# Editing a minibinder against TsaE

The target is the tRNA threonylcarbamoyladenosine biosynthesis protein TsaE from Bacillota.

Target sequence: MEIWLKDAGATRKLGEELAGILNPGDILILNGELGAGKTTLTQGLAQGLGVTTPVTSPTFTLIQEYRGRYPLYHIDLYRLEDPEAMLDLGLEEYFGGEGITVVEWGGRLDPYLPPAFLEIKLEYAPEGRRAIIKARGPAYERVLEELKKIVGPGG

Starting binder: LKRRRINKPVSTDPNIRIPVLSFHLDGTKSLRLYYKDGSREYYEDVVLERLEDGFRLVEGIRR

The predicted pose of the binder on its target:
Amino acid sequence: MEIWLKDAGATRKLGEELAGILNPGDILILNGELGAGKTTLTQGLAQGLGVTTPVTSPTFTLIQEYRGRYPLYHIDLYRLEDPEAMLDLGLEEYFGGEGITVVEWGGRLDPYLPPAFLEIKLEYAPEGRRAIIKARGPAYERVLEELKKIVGPGG
Amino acid sequence: LKRRRINKPVSTDPNIRIPVLSFHLDGTKSLRLYYKDGSREYYEDVVLERLEDGFRLVEGIRR
């Protein structure tokens, strides 16, 4: 599924729409270049979940936890040196738990990634951004179908 | 437990494996630090200072 995002407001709105569709335990893998809108999308998701505190990039904190309608876990693995560190935290707390988990740079966990997740790649486009959205596993195919009802077939 | 000036560089400390920052409904923040040696620290109601290459824990309540 591909969506054209004309500006940061559209990127934030996509996040808000996902907040109405995603369930506790759902995992979102965000990929994209620096400045492609990963944090902006996460801010929209947080807003849709009713998070009232500022949402900032977790690049230097690695993990940031928020409270909304569900817990929101925002993880940036860019600086992760050793993927075994995530096992020591008990990955099950962040994958398949009671919150929604957003992971930037998820490839750093390749041997330990769960088999099922929603993947969003954010890319630069001539005007704005493009979101490429893929379901990994049958539970996330329904998320794509719900999202299509909201955004429509042509984005 | 009492607030203390801590002044700990977090993102440049080679012994810290994973910092976890939690934002609470009352507007306070807590910071958990997981160290490479398996030890951990927990600070409540923290004040953080943004640095060019990360952040510093300025003060908080150590548990």

Nothing here has been measured: every structure and every effect on binding is a model's prediction.

## Step 1: L21I

L21I scores level with the parent, the starting design, and is not kept. In the binder's second strand, isoleucine preserves leucine's backbone hydrogen bonds to target Ile63 and Glu65 and its contact with Thr61, but loses Gln64. Binder Phe55 also leaves target Phe60. The intact strand pairing may explain the tolerance.

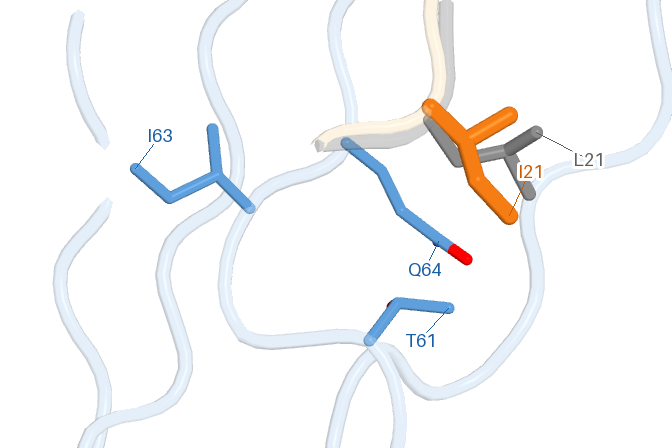
L21I beside target Thr61, Ile63 and Gln64, with the old side chain gray, the new one orange and target residues blue. These views use one predicted model apiece and draw its polar contacts as dashes; the text follows the consensus of the predictions, so the two can differ.

## Step 2: F23L and R32S

With F23L and R32S, the modelled interface deteriorates sharply. In the parent, binder Phe23 rests against target Thr53, Gln64 and Tyr66, while binder Arg32, on the third strand, forms a salt bridge with target Glu65. The variant cannot be placed reliably, so losing the ring, the charge or both could be responsible.

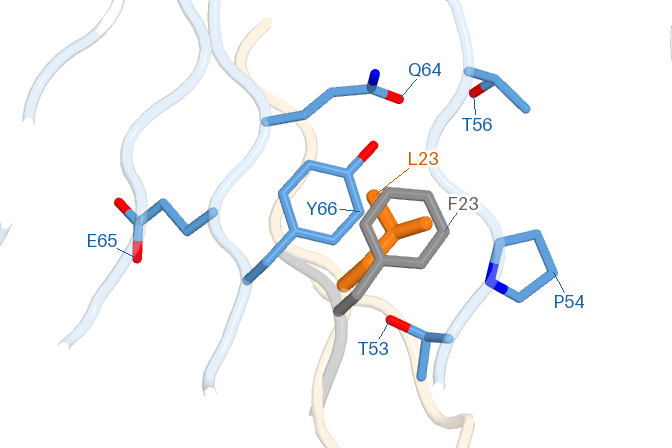
F23L near target Thr53, Gln64, Glu65 and Tyr66.

## Step 3: R17K and V20Y

R17K and V20Y, both in the second strand, score below the parent. Lysine keeps arginine's salt bridge to target Asp88 but loses the one to Asp82. Tyrosine keeps valine's contacts with target Ile63 and Glu65 and adds hydrogen bonds to Glu65 and Tyr94. These gains bring no net benefit, though either edit could carry the cost.

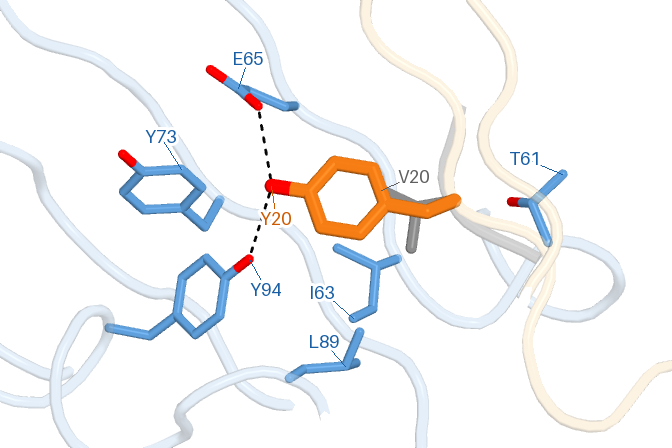
V20Y among target Ile63, Glu65 and Tyr94.

## Step 4: F23H and L25P

The modelled interface improves with F23H and L25P, and this variant becomes the parent. Histidine gives up phenylalanine's contact with target Thr53 but stays against Tyr66 and adds a hydrogen bond to Gln64. In the following loop, proline meets target Arg67 as leucine did. A polar ring may suit Gln64, or proline may stiffen the loop.

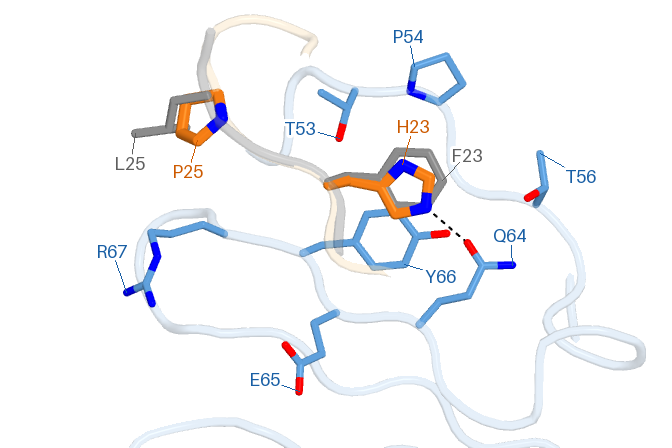
F23H and L25P alongside target Gln64, Tyr66 and Arg67.

## Step 5: R50P

R50P makes no appreciable difference to the score and is dropped. Arg50, on the binder's fifth strand, leans on target Phe60, whereas proline makes no lasting contact. That interaction appears dispensable.

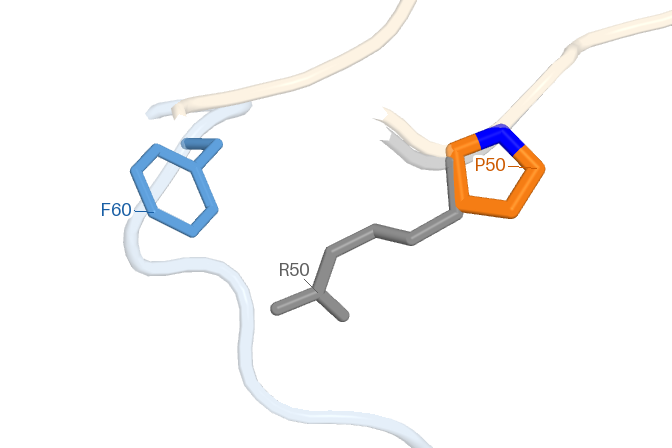
R50P near target Phe60.

## Step 6: V20L and R50P

Combining V20L with R50P scores below the parent. Binder Pro50 again loses target Phe60. Leucine retains target Ile63 but trades Glu65 for Tyr94, and binder Arg32 loses its salt bridge to Glu65. Since R50P alone is neutral, V20L is the likelier cause, perhaps because compact, β-branched valine fits this strand better.

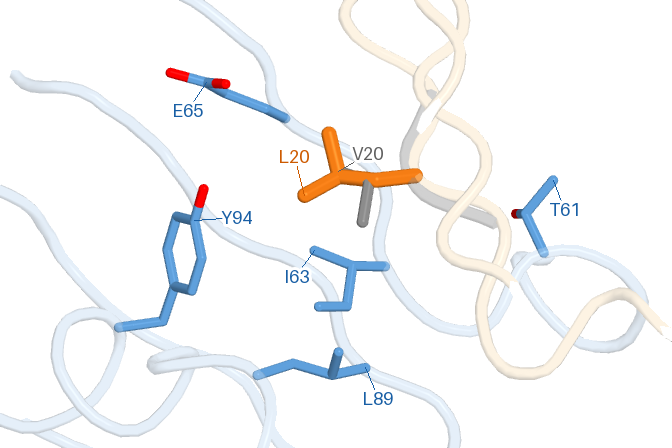
V20L near target Ile63, Glu65 and Tyr94.

## Step 7: H23F and R50P

H23F with R50P scores about the same as the parent, which stays. Phenylalanine regains target Thr53 and forfeits the hydrogen bond to Gln64, while binder Pro50 leaves target Phe60. Either ring seems acceptable at position 23, hinting that Pro25 contributes to the gain in step 4, although L25P is never tested alone.

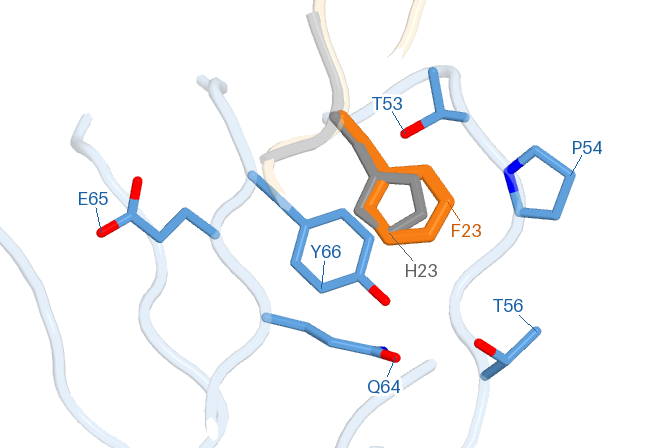
H23F near target Thr53, Gln64 and Tyr66.

## Step 8: Y34D

Y34D scores above the parent and replaces it. Tyr34, on the binder's third strand, lies against target Leu89; aspartate loses that contact and sits near the like-charged target Glu93, which cannot itself explain the gain.

The surroundings change too. Binder Arg17 leaves target Ala85 and its salt bridge with Asp88 to lie against Asp88 and Leu89, and binder Ile18 reaches target Ile63. In this model, binder Arg32 and Arg40 both form salt bridges with target Glu93. Removing the bulky ring may let the sheet settle differently.

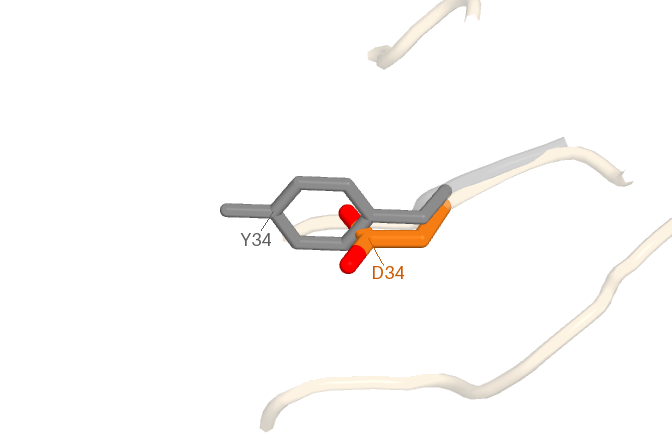
Y34D, with the old binder laid onto the new pose and no target residue close enough to be drawn.

## Step 9: R17Y

R17Y scores far below the parent and is discarded. Tyrosine touches target Asp88 and Leu89 just as arginine does, but binder Arg40 loses its salt bridge to target Glu93. Arginine's flexibility and positive charge may suit this acidic region better than a rigid, neutral ring.

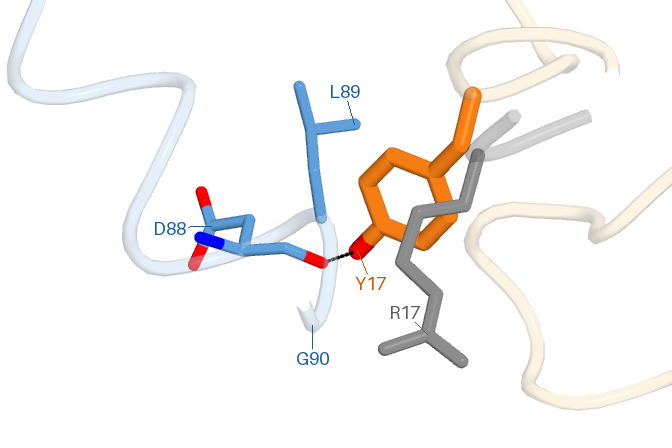
R17Y beside target Asp88 and Leu89.

## Step 10: R32E and R40N

Under R32E and R40N, the modelled interface deteriorates greatly. The arginines, on the binder's third and fourth strands, both pair with target Glu93, and Arg32 also hydrogen-bonds to target Tyr94. Neither replacement holds on to the target. An acid and a neutral amide are presumably poor substitutes opposite a carboxylate.

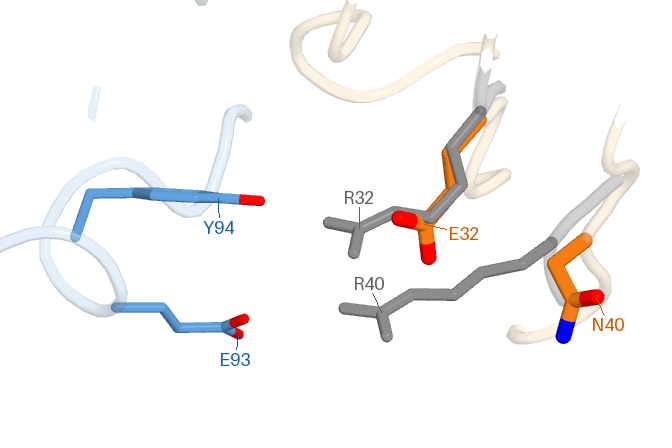
R32E and R40N near target Glu93 and Tyr94.

## Step 11: S22A and D34Y

The pair S22A and D34Y scores below the parent. Alanine lacks the hydroxyl through which binder Ser22 bonds to target Glu65. Tyrosine returns to target Leu89, while binder Pro19 loses its backbone hydrogen bond to target Ile63. Undoing step 8 could account for the decline, so the hydroxyl's value remains uncertain.

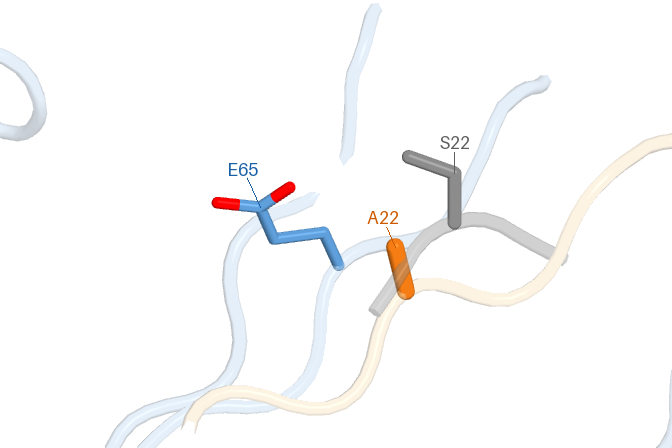
S22A beside target Glu65.

## Step 12: L21I and R40V

A score far below the parent's follows L21I and R40V. Isoleucine keeps the backbone pairing but loses target Leu62. Valine cannot form a salt bridge to target Glu93, and binder Arg32 also lets go of Glu93 and Tyr94. R40V is the stronger suspect, although L21I's neutral result comes from an earlier parent.

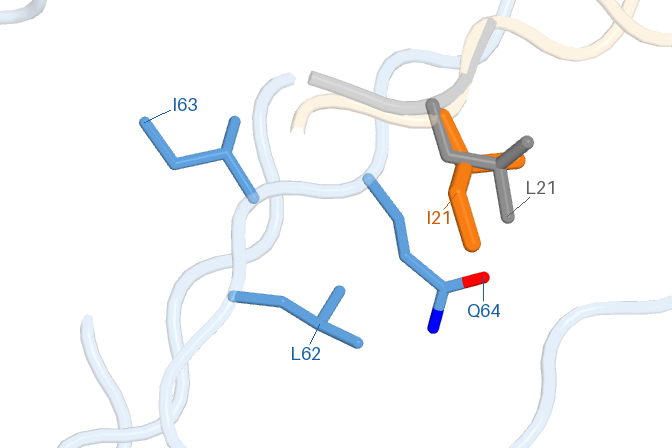
L21I near target Leu62, Ile63 and Gln64.

## Step 13: P19I and R32K

P19I and R32K make the modelled interface deteriorate markedly. In the second strand, isoleucine shifts its side-chain contact from target Leu62 to Thr61 and adds a backbone hydrogen bond to Leu62. Lysine, though positive, keeps neither of arginine's links to target Glu93 and Tyr94. Arginine's reach and forked tip may matter, but P19I could share the blame.

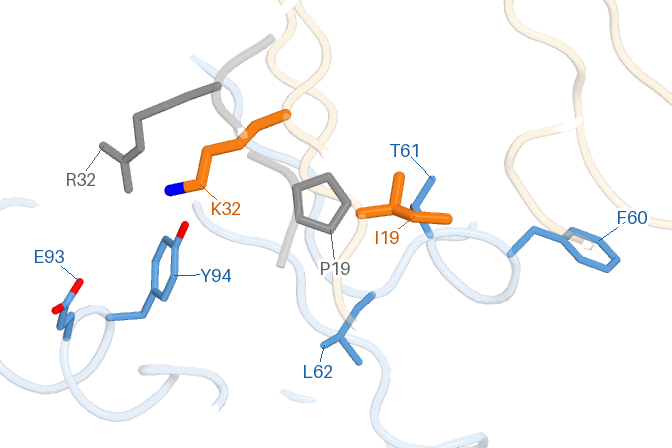
P19I and R32K with target Thr61, Leu62, Glu93 and Tyr94.

## Step 14: S22R and G54F

Together, S22R and G54F score far below the parent. Arginine turns serine's hydrogen bond with target Glu65 into a salt bridge. The binder's loop residue Gly54 only grazes target Phe60, and phenylalanine finds no stable partner. The binder shifts and its Arg32 loses target Glu93, so the added bulk at either site may disturb the fit.

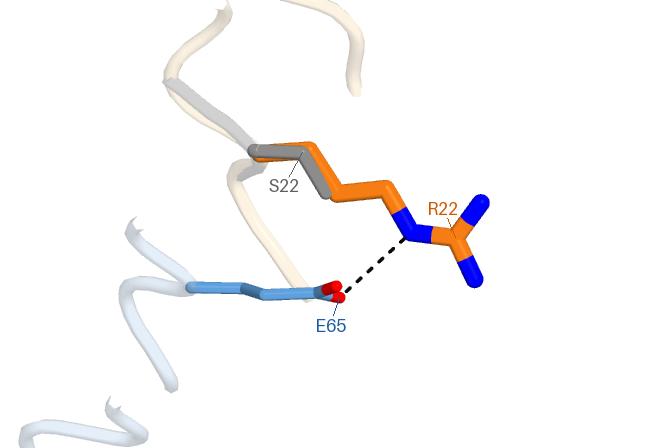
S22R beside target Glu65.

## Step 15: H24N and R50A

The score is essentially unchanged by H24N and R50A, and neither is retained. Binder His24, at the end of the second strand, brushes target Thr53 and Arg67; asparagine brushes only Thr53. Position 50 has no persistent contact with either side chain in place. Both positions look peripheral.

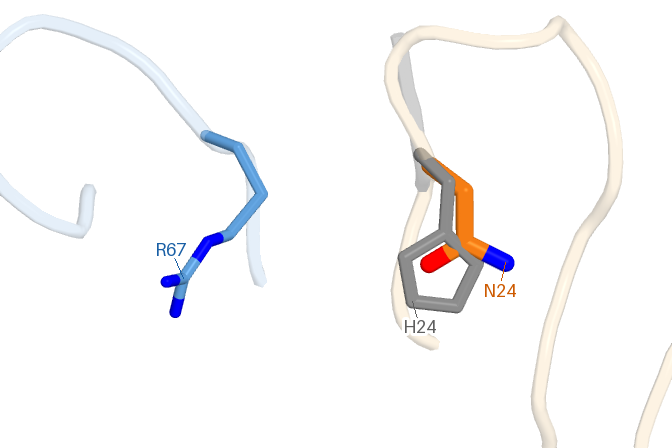
H24N near target Arg67.

## Step 16: V20P and G54F

With V20P and G54F, the design scores far below the parent and has no dependable placement on the target. In the parent, binder Val20 contacts target Ile63 and binder Gly54 lies just by target Phe60. Proline lacks a backbone NH and may distort the pairing strand, while replacing glycine may strain the loop.

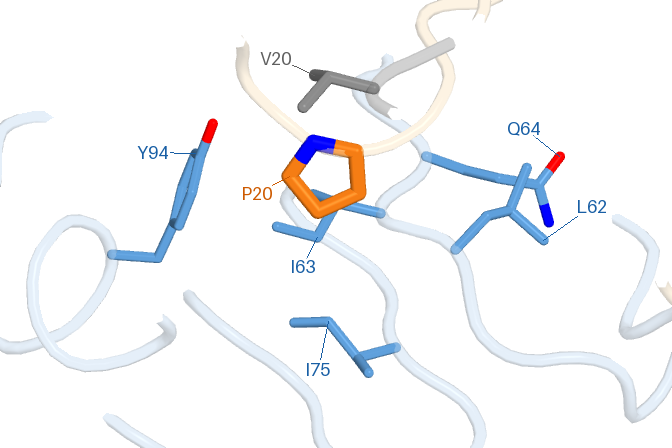
V20P, with the variant laid onto the earlier design's pose, near target Leu62, Ile63 and Tyr94.

## Step 17: R32V and R40M

The modelled interface deteriorates steeply after R32V and R40M. Both hydrophobic replacements disengage from the target, giving up the links to its Glu93 and Tyr94. The binder moves, and its Phe55 leaves target Phe60. As in step 10, this patch appears to need positively charged hydrogen-bond donors.

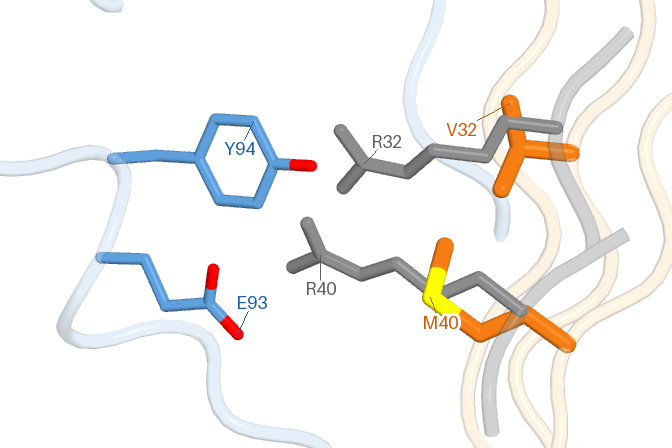
R32V and R40M near target Glu93 and Tyr94.

## Step 18: L21Y

L21Y on its own scores far below the parent. Tyrosine keeps the backbone bonds to target Ile63 and Glu65, but its side chain meets Thr61 and Gln64 instead of Leu62. Binder Pro19 loses both Leu62 and its backbone bond to Ile63, suggesting that the larger ring loosens the neighbouring strand pairing.

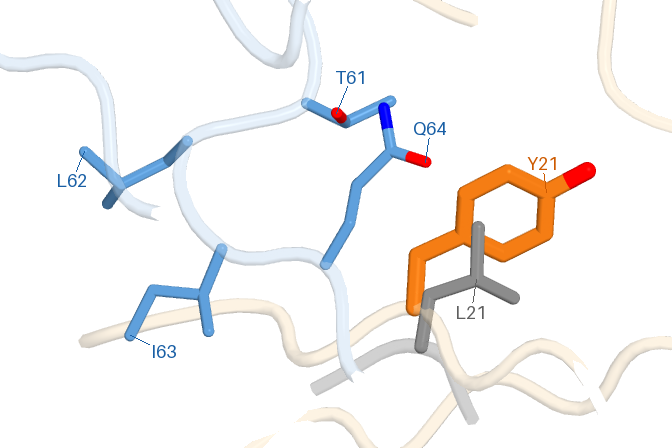
L21Y among target Thr61, Leu62, Ile63 and Gln64.

## Step 19: R17F

For R17F, the score falls far below the parent's. Phenylalanine preserves arginine's contacts with target Asp88 and Leu89, so the contacts explain little. Together with R17Y, the result suggests a preference for a flexible, positive side chain over an aromatic one.

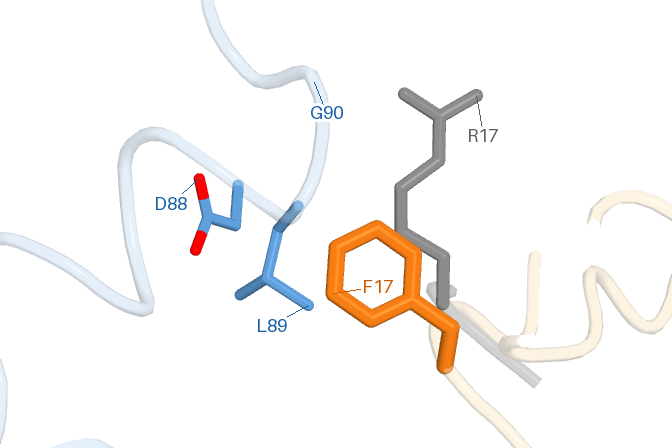
R17F beside target Asp88 and Leu89.

## The resulting design

The best design is the parent from step 8, carrying F23H, L25P and Y34D. It scores far above the start, and its interface is predicted with confidence.

Final binder: LKRRRINKPVSTDPNIRIPVLSHHPDGTKSLRLDYKDGSREYYEDVVLERLEDGFRLVEGIRR

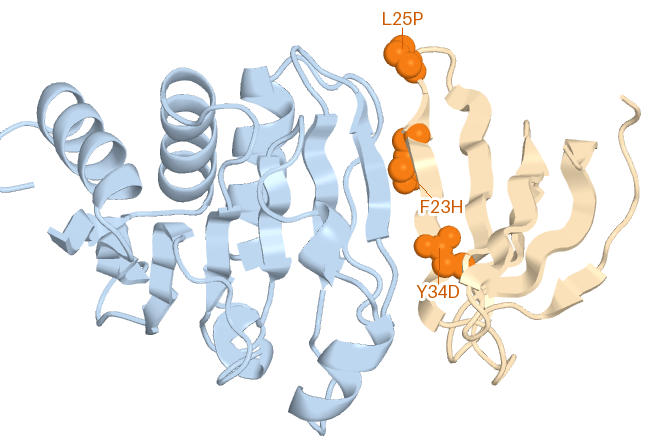
The whole final complex, with the target pale blue, the binder pale orange and the side chains that differ from the start as orange spheres.

## What TsaE wants from a binder

The predictions favor a strand whose backbone pairs with target Ile63 and Glu65 through binder positions 19, 21 and 23. Ile18, Pro19, Val20 and Leu21 provide modestly sized hydrophobic side chains against target Leu62, Ile63 and Leu89. Ser22 bonds to target Glu65, a histidine or phenylalanine ring at 23 meets target Gln64 and Tyr66, and Pro25 rests on target Arg67. Binder Phe55 adds a contact with target Phe60.

On the acidic side, the models favor arginine at binder position 17, beside target Asp88, and at 32 and 40, facing target Glu93, though the evidence for the latter two comes from paired edits. Aspartate is preferred to tyrosine at 34, possibly for its size. Positions 24 and 50 appear tolerant.

The predictions argue against aromatics at 17, tyrosine at 21 and removing the arginines that face Glu93. Less directly, they discourage larger residues or proline at 20 and phenylalanine at 54. New contacts tend to disappoint when they come at the expense of the strand pairing or those salt bridges.